Mutational analysis of a minibinder against CodY

The target is the GTP-sensing pleiotropic transcriptional regulator CodY, from Bacilli.

Target sequence: MAHLLEKTRKITSILKRSDEQLQEELPYNAITRQLADIIDCNACIVNSKGRLLGYFMRYKTNTDRVEQFFQTKIFPDDYIQGANMIYDTEANLTVDHDLSIFPVESRNDFPDGLTTIAPIHVSGIRLGSLIIWRNDKEFDDEDLILVEIASTVVGIQLLNFQREQY

Starting minibinder: MMTEEEEEEEREEAMEELEEEYEELKEAIQRKYQAAKDSGKDERKEKILDALKNALGIIYQLLKKLIQKGSVSSSFPTFLFDQLRQLLQ

The two are predicted to dock like this:
């Protein structure tokens, strides 16, 4: 009982901290959460300049690096440069891949970490990336259909927002 | 058997709901597009509404595939269409 309560409190603390960082309403949190819940994975959306636009962590993949991205809302430039070169969905990238969201220090804890990156395109313009990840279980064809739907919805929302922002 | 009959009925109900949501949103987009075109004042809004119409068509076809496979509940299409509907406000 005491060990379960301690684990529950630790998980709640991590989720609460992430929620506090996201209590500033990120515009794409709702669709990110819906997608993550249906597929059963972690998910985030980042624009082409590396700014985090929404995220949801169903599973603790336990990397302080990812939590730092969510706190700062900025992904590293080298990661984003690589992601921006992806024009078709790259599914089930292993932890050895440069674009894996699993950092090298987590490889022993999550050796079977899988990352899927989908481009967000609208009107011939790449506006960002939709990234989903989890440990061990591959993303199947239905998951990729859901990802395409979500990236299409987000793409039109970003196109509308971009025209207002210049 | 009976279970298979219930699954087919659920897919048919989900397809009917999808069709209704799709047609309603498509008509709302067309009304906004025609109003923007008739005013002649906002070519940017016309382009955004045209892109939304095209995106809606893609989303509709993909959702049909998922419903026919039994892969989604009826709440997911409704959620997506509500997100898109907000762009019309």
């Amino acid at each position: 009982m005491a060990h379960l309560l301690e684990k529950t409190r630790k998980i709640t603390s991590i989720l609460k901290r992430s929620d506090e960082q996201l209590q500033e309403e990120l515009p794409y949190n709702a669709i990110t959460r819906q997608l993550a819940d249906i597929i059963d994975c972690n998910a985030c959306i980042v624009n082409s300049k590396g700014r985090l636009l929404g995220y949801f962590m169903r599973y603790k993949t336990n990397t302080d690096r990812v939590e730092q991205f969510f706190q700062t809302k900025i992904f590293p430039d080298d990661y984003i440069q690589g992601a921006n070169m992806i024009y078709d969905t790259e599914a089930n990238l292993t932890v050895d891949h440069d674009l894996s969201i699993f950092p090298v220090e987590s490889r022993n804890d999550f050796p079977d970490g899988l990352t899927t990156i989908a481009p967000i395109h609208v009107s011939g313009i790449r506006l960002g990336s939709l990234i989903i990840w989890r440990n061990d279980k591959e993303f199947d064809d239905e998951d990729l259909i859901l990802v395409e739907i979500a990236s299409t919805v987000v793409g039109i929302q970003l196109l509308n927002f971009q025209r207002e922002q210049y | 058997m009976m279970t298979e009959e219930e699954e087919e009925e659920e897919r048919e109900e989900a397809m009917e709901e999808l069709e209704e949501e799709y047609e309603e949103l498509k008509e709302a987009i067309q009304r906004k597009y025609q109003a923007a075109k008739d005013s002649g004042k906002d070519e940017r809004k016309e382009k955004i509404l045209d892109a939304l119409k095209n995106a809606l068509g893609i989303i509709y076809q993909l959702l049909k595939k998922l419903i026919q496979k039994g892969s989604v509940s009826s709440s997911f299409p409704t959620f997506l269409f509500d997100q898109l509907r907000q762009l019309l406000q």

All structures and changes in binding described here are computed predictions, not measurements.

Mutant 1. Phe79Tyr adds a hydroxyl to an aromatic ring in binder helix 3. The starting design has no reliable placement on the target, so Phe79 has no assignable partners. If tested, the mutant should come out behind the starting design. Its placement is also uncertain, leaving no contacts to explain the difference. The starting design remains the current lead.

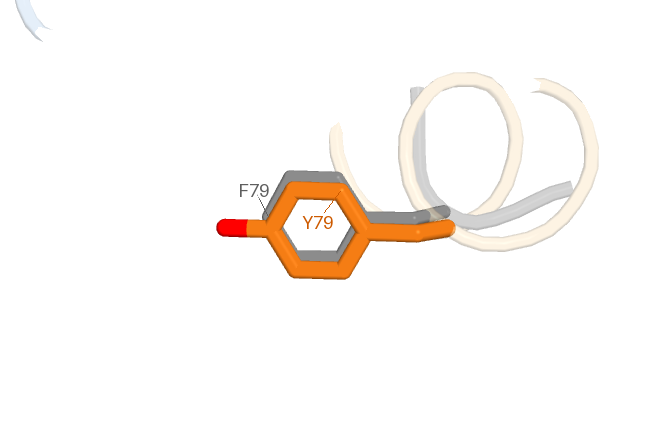
Phe79Tyr, with the old binder overlaid on the new pose and no target residue near enough to draw; close-ups show the old side chain in gray, the new in orange and target residues in blue. Each close-up shows one of several predicted models, with close polar atoms joined by dashes; only those that persist from model to model count as bonds in the text.

Mutant 2. Ser73Pro falls in the binder loop before helix 3, where the serine's contacts are likewise undefined. With this mutation, the binder is expected to bind more strongly. The model now settles on a pose, with Pro73 against target Ile38. Proline restricts the backbone and removes a polar hydroxyl, and either effect could help beside a hydrophobic residue. This mutant becomes the current lead.

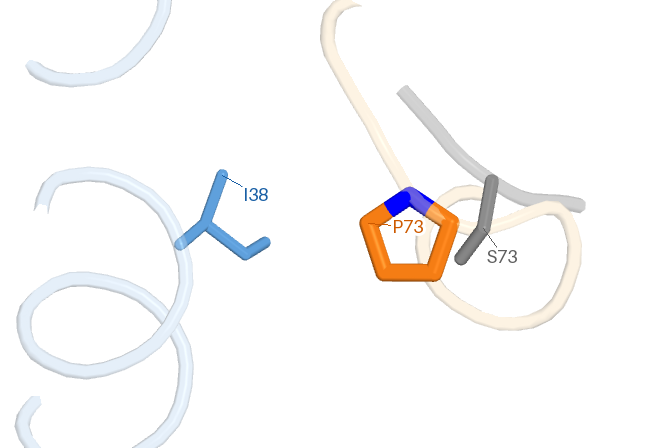
Ser73Pro, shown with target Ile38.

Mutant 3. Leu80Ile moves the branch point of a side chain in binder helix 3 that rests on target Ile149. Compared with the current lead, it is predicted to enhance affinity greatly. Ile80 keeps Ile149 and adds target Val153, while binder Lys65 now meets target Ile145 and binder Phe76 meets Ile149. The isomers are similarly hydrophobic, so shape is the likely cause: isoleucine appears to seat both binder helices better against the target helix. Ser73Pro/Leu80Ile becomes the current lead.

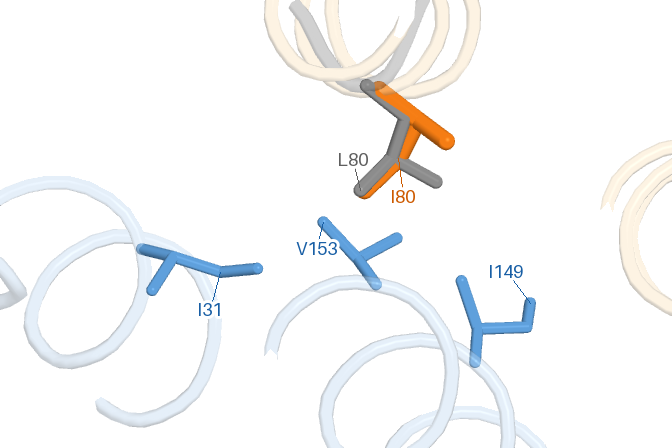
Leu80Ile, shown with target Ile31, Ile149 and Val153.

Mutant 4. Leu87His places a polar ring near the end of binder helix 3, where leucine contacts target Ile156, Gln157 and Asn160. In the prediction, this variant performs far worse than the current lead. His87 still touches Gln157 and Asn160 and forms a hydrogen bond to the latter, but it loses Ile156, and binder Phe76 separates from target Ile149. The new bond apparently cannot replace the leucine's nonpolar packing. The mutation is discarded.

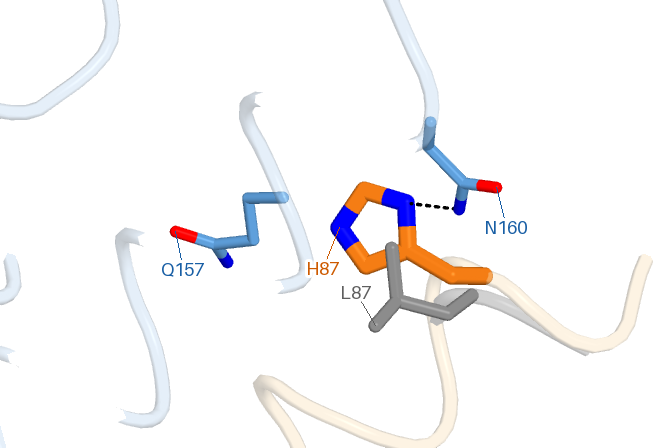
Leu87His, with the old binder overlaid on the new pose, shown with target Gln157 and Asn160.

Mutant 5. Leu63Val shortens a side chain in binder helix 2 that lies against target Ile149. The computed outcome places it far below the current lead. The binder no longer has a dependable pose. Valine has less reach than leucine and is less favorable in a helix, so it may leave a gap over Ile149, destabilize the binder, or both. Leu63 is retained.

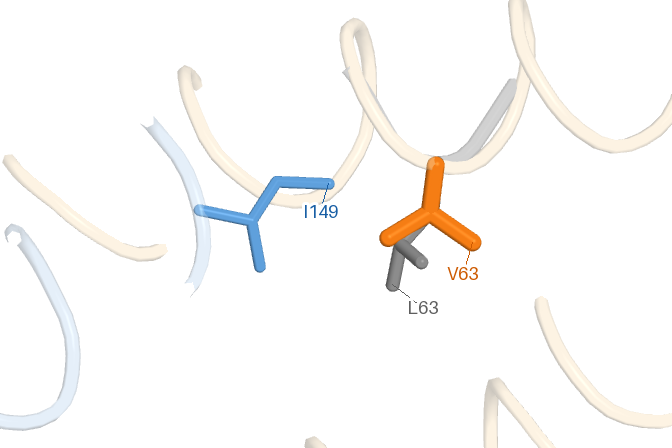
Leu63Val, shown with target Ile149.

Mutant 6. Pro73Ala removes the ring through which the binder loop touches target Ile38. If tested, it should come out about level with the current lead. Ala73 makes no consistent contact with the target, so neither the Ile38 contact nor proline's rigidity appears essential in this background. The earlier gain may have owed more to removing the serine, although Leu80Ile has been added since. With no advantage to alanine, Pro73 stays.

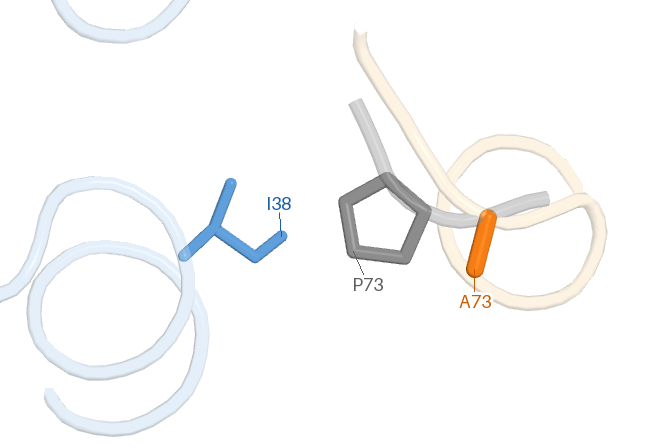
Pro73Ala, shown with target Ile38.

Mutant 7. Leu87Arg introduces a long, positively charged side chain where binder helix 3 meets target Ile156, Gln157 and Asn160. So modified, the binder is expected to bind much less strongly. The model cannot place it with confidence. Taken with the histidine result, this suggests that position 87 needs a nonpolar side chain, even though two of its target partners are amides. The current lead is unchanged.

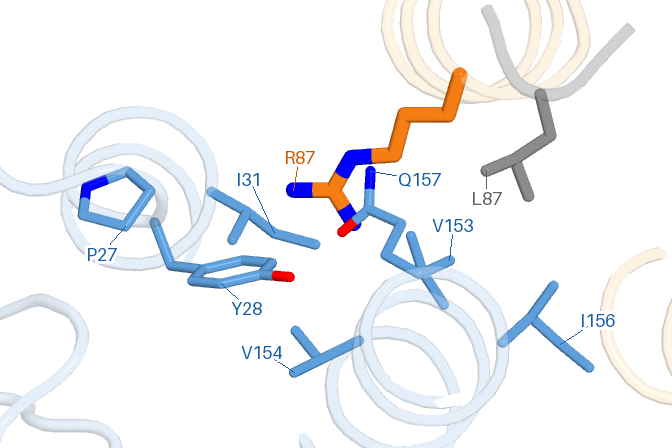
Leu87Arg, with the variant overlaid on the earlier design's pose, shown with nearby target residues including Tyr28, Val153, Ile156 and Gln157.

Mutant 8. Ser71Ile replaces a binder loop residue that touches target Glu142 and forms a hydrogen bond with it. The mutation is predicted to reduce affinity sharply relative to the current lead. Ile71 remains against Glu142 but has no hydroxyl to offer. Binder Lys69 gains a salt bridge to that glutamate, while binder Lys65 and Phe76 lose target Ile145 and Ile149, respectively. A bulky hydrophobic group beside the carboxylate probably costs the hydrogen bond and disturbs nearby packing as well. Ser71 is retained.

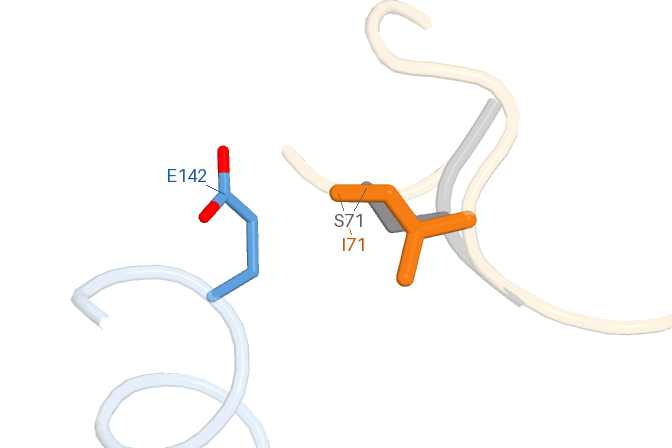
Ser71Ile, shown with target Glu142.

Mutant 9. Phe76Ile exchanges an aromatic ring for a smaller branched group in binder helix 3, where the ring spans target Ile38, Leu146 and Ile149. Against the target, the modelled variant performs worse than the current lead. Ile76 reaches only Ile38, and binder Pro73 loses its own contact with that residue. Hydrophobicity alone seems insufficient here, since isoleucine does not bridge the two target helices as the ring does. The mutation is not carried forward.

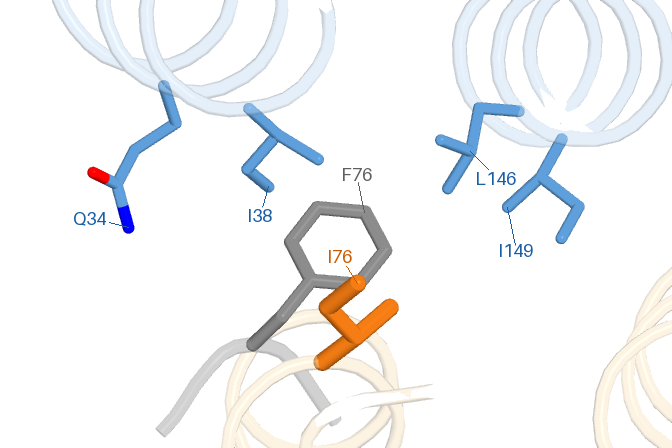
Phe76Ile, shown with target Gln34, Ile38, Leu146 and Ile149.

Mutant 10. Phe79Leu removes the ring in binder helix 3 that, in the current lead, lies on target Ala30, Ile31 and Gln34. The prediction puts this mutant far below the current lead. No reliable pose remains. A broad, flat ring probably covers this stretch of target helix in a way that leucine cannot. Tyrosine was also unfavorable in the starting design, which hints that the ring is best left without a hydroxyl. Phe79 stays.

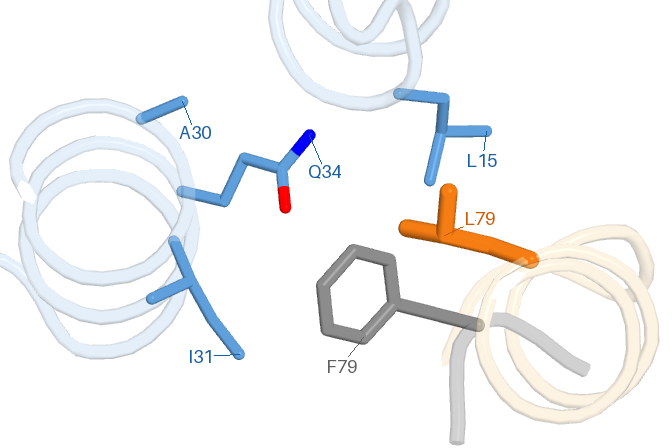
Phe79Leu, shown with target Leu15, Ala30, Ile31 and Gln34.

Mutant 11. Leu84Ala trims a side chain in binder helix 3 that touches target Val153. If tested, it should fall far behind the current lead. The binder's position on the target becomes uncertain. Alanine suits helices well, so the likelier cause is lost hydrophobic bulk, either against Val153 or between the binder's own helices. Leu84 is retained.

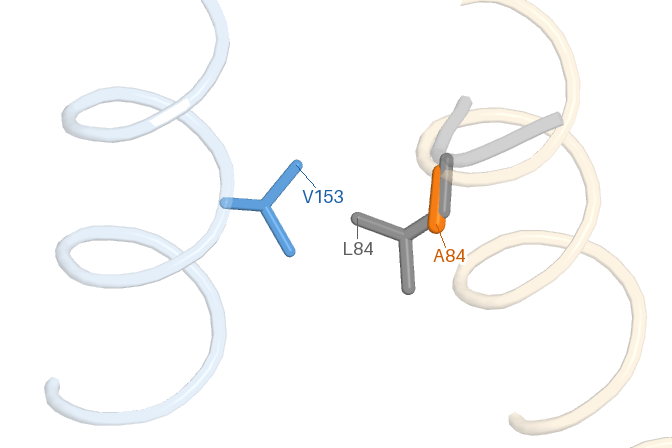
Leu84Ala, shown with target Val153.

Mutant 12. Ile80Met substitutes a longer, unbranched side chain for the helix 3 residue that contacts target Ile149 and Val153. The resulting binder is expected to bind less strongly. Met80 keeps Ile149 but trades Val153 for target Ile31. Binder Gln83 picks up Val153, and binder Phe79 loses target Ala30. Both leucine and methionine lack the Val153 contact, suggesting that isoleucine's branch close to the backbone fits this spot best. The current lead stands.

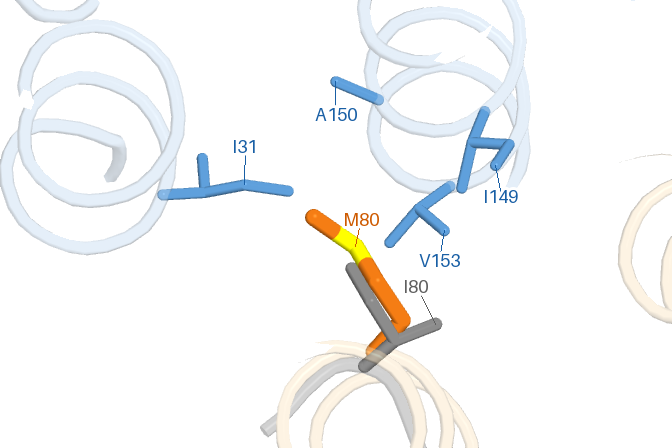
Ile80Met, shown with target Ile31, Ile149, Ala150 and Val153.

Mutant 13. Lys65Trp puts a large aromatic group in binder helix 2, where lysine rests on target Ile145. Compared with the current lead, it is predicted to leave affinity about the same. Trp65 touches both Ile145 and target Glu142, but binder Leu52, Lys69 and Phe76 lose their packing on target Ile156, Glu142 and Ile149, respectively. The gains and losses may cancel, and the lysine's charge appears dispensable. The mutation is not adopted.

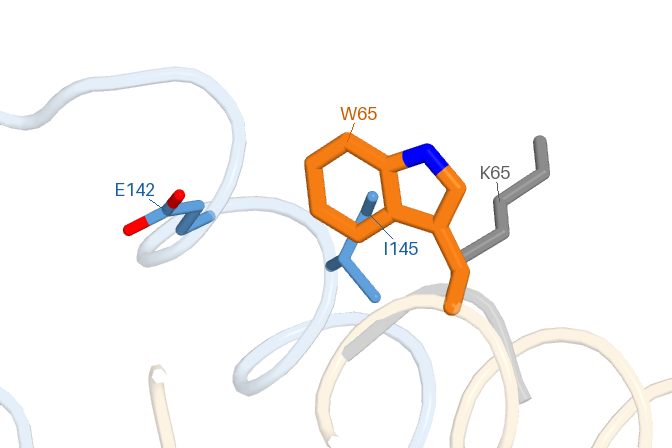
Lys65Trp, shown with target Glu142 and Ile145.

Mutant 14. Ile59His changes an aliphatic residue in binder helix 2, in contact with target Thr152, to a polar ring. In the model, this variant performs much worse than the current lead. It has no well-defined pose. Position 59 lies close to target Ile149 and Val153, where histidine would probably fit poorly and bury its nitrogens without hydrogen-bond partners. Ile59 is retained.

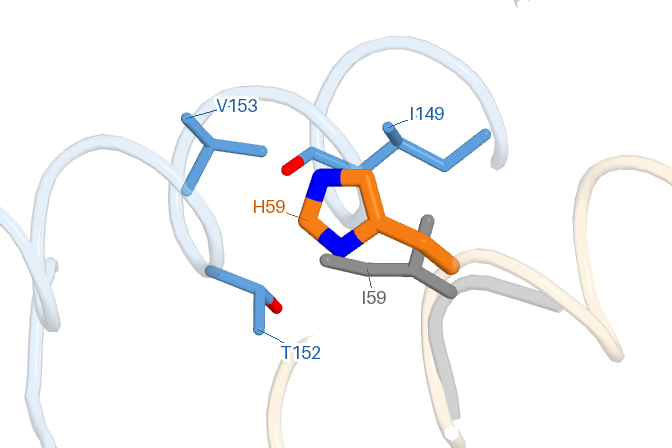
Ile59His, with the variant overlaid on the earlier design's pose, shown with target Ile149, Thr152 and Val153.

Mutant 15. Ile48Arg introduces a charged side chain early in binder helix 2, where isoleucine touches target Asn160. The computed outcome places it far above the current lead. Arg48 keeps that contact and adds a hydrogen bond to Asn160, while binder Ile59 gains target Val153. This end of the site is polar and probably suits a long hydrogen-bond donor better than a hydrophobic group. Target Glu164 is nearby, although no salt bridge is modelled. Ile48Arg/Ser73Pro/Leu80Ile becomes the current lead.

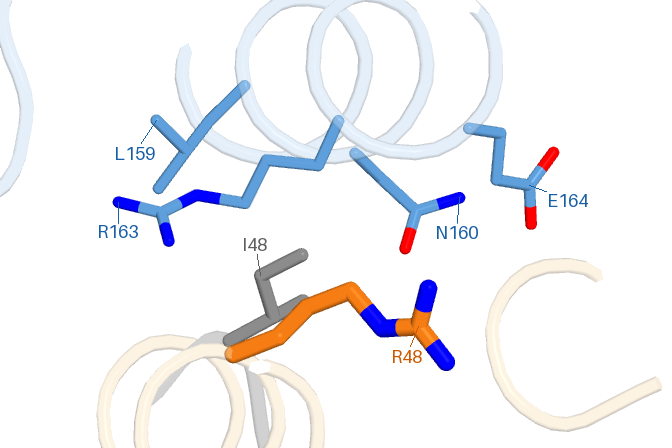
Ile48Arg, shown with target Leu159, Asn160, Arg163 and Glu164.

Mutant 16. Arg48Leu returns an aliphatic side chain to the helix 2 position that touches and hydrogen-bonds to target Asn160. If tested, it should come out behind the current lead. Leu48 packs more widely, against target Ile156, Leu159, Asn160 and Arg163, but the hydrogen bond is gone and binder Ile59 loses target Val153. Arginine outranks both isoleucine and leucine, so the polar interaction seems to matter more here than the extent of packing. Arg48 stays.

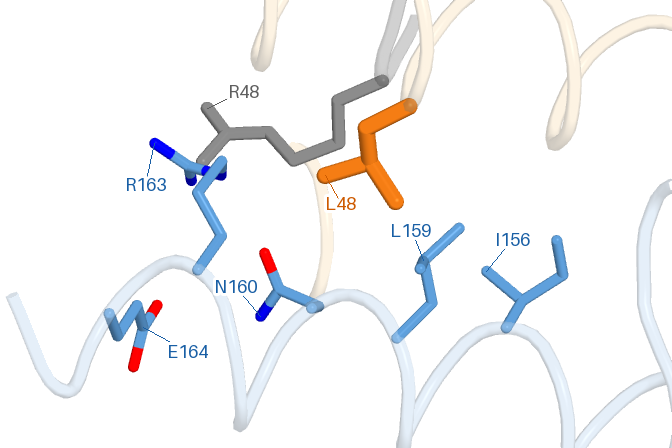
Arg48Leu, shown with target Ile156, Leu159, Asn160, Arg163 and Glu164.

Mutant 17. Ile58Lys adds a positive charge in binder helix 2, at a position that only grazes target Thr152. With this mutation, the binder is expected to bind about as strongly as the current lead. Lys58 lies against target Glu148 and forms a salt bridge with it, while binder Arg48 loses its packing on target Asn160. A peripheral salt bridge may add little because water competes for both charges, or the loss at position 48 may offset it. Ile58 is kept.

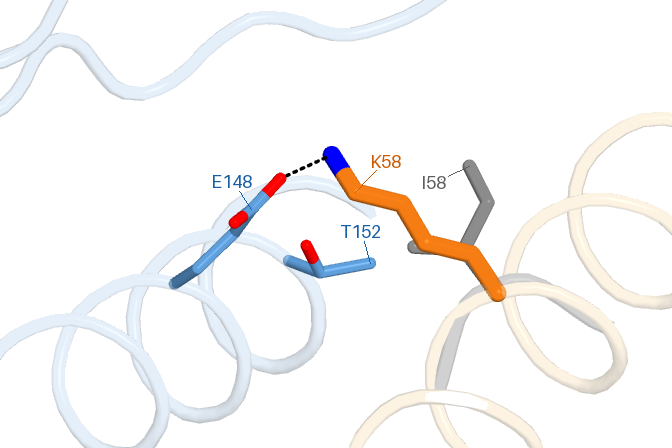
Ile58Lys, shown with target Glu148 and Thr152.

Mutant 18. Phe79Leu is now made in the lead carrying Arg48, where the helix 3 ring still covers target Ala30, Ile31 and Gln34. It is predicted to reduce affinity greatly. Leu79 holds no persistent contact with the target, and a new contact between binder Lys69 and target Ile145 does not compensate. The same result in two backgrounds supports a need for the ring itself. The mutation is discarded.

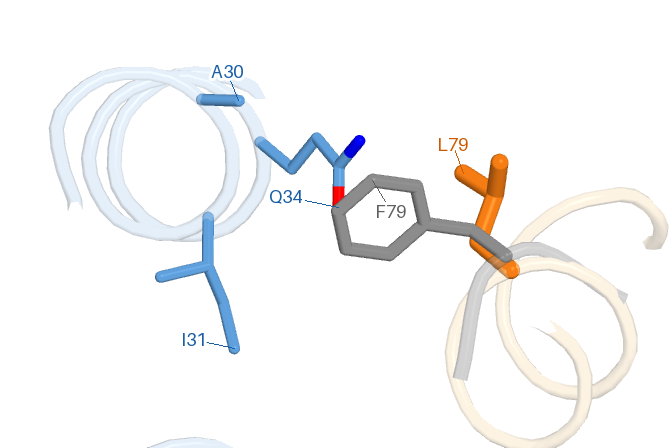
Phe79Leu, shown with target Ala30, Ile31 and Gln34.

The best design overall is Ile48Arg/Ser73Pro/Leu80Ile. It is predicted to bind far better than the starting design and has a confidently modelled interface.

Final sequence: MMTEEEEEEEREEAMEELEEEYEELKEAIQRKYQAAKDSGKDERKEKRLDALKNALGIIYQLLKKLIQKGSVPSSFPTFIFDQLRQLLQ

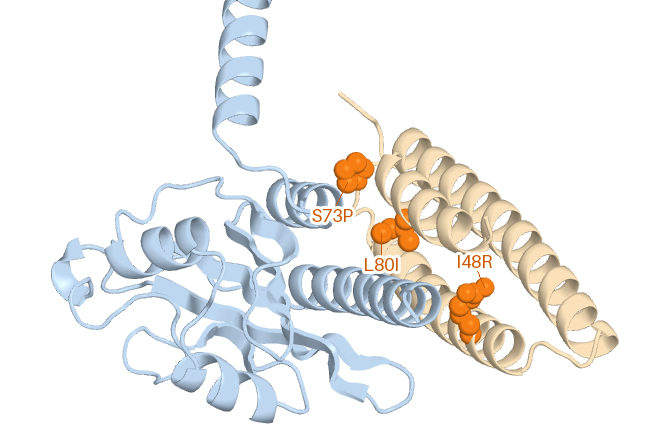
The whole final complex, with the target in pale blue, the binder in pale orange and the side chains that differ from the start as orange spheres.

The predictions favor a binder that covers the hydrophobic face of one CodY helix, from Ile145 through Leu146, Ile149 and Val153 to Ile156, with closely fitted nonpolar side chains. Binder helix 2 supplies Ile59 and Leu63, along with Leu52, Leu62 and Leu66, which contact this face but were not varied. Helix 3 supplies Ile80, preferred over leucine and methionine, and Leu87. Leucine is also favored over alanine at position 84, although it is not among the final model's direct contacts. On the neighboring target helix, the predictions favor phenylalanines: binder Phe79 over target Ala30, Ile31 and Gln34, and binder Phe76 linking target Ile38 to Leu146 and Ile149.

At the two ends of this surface, hydrogen-bond donors are favored, with binder Ser71 facing target Glu142 and binder Arg48 facing target Asn160. Binder Gln83 also bonds to target Gln157, but its contribution is untested. Binder positions 58, 65 and 73 tolerate lysine, tryptophan and alanine, respectively, without predicted gain.

The changes to avoid, according to the predictions, are smaller side chains at binder positions 63, 76, 79 and 84, polar or charged groups at 59 and 87, and aliphatic groups at 48 and 71. An added hydrogen bond, salt bridge or packing contact does not by itself improve predicted binding, and seems to help only when the central hydrophobic fit and the polar contacts at either end are preserved.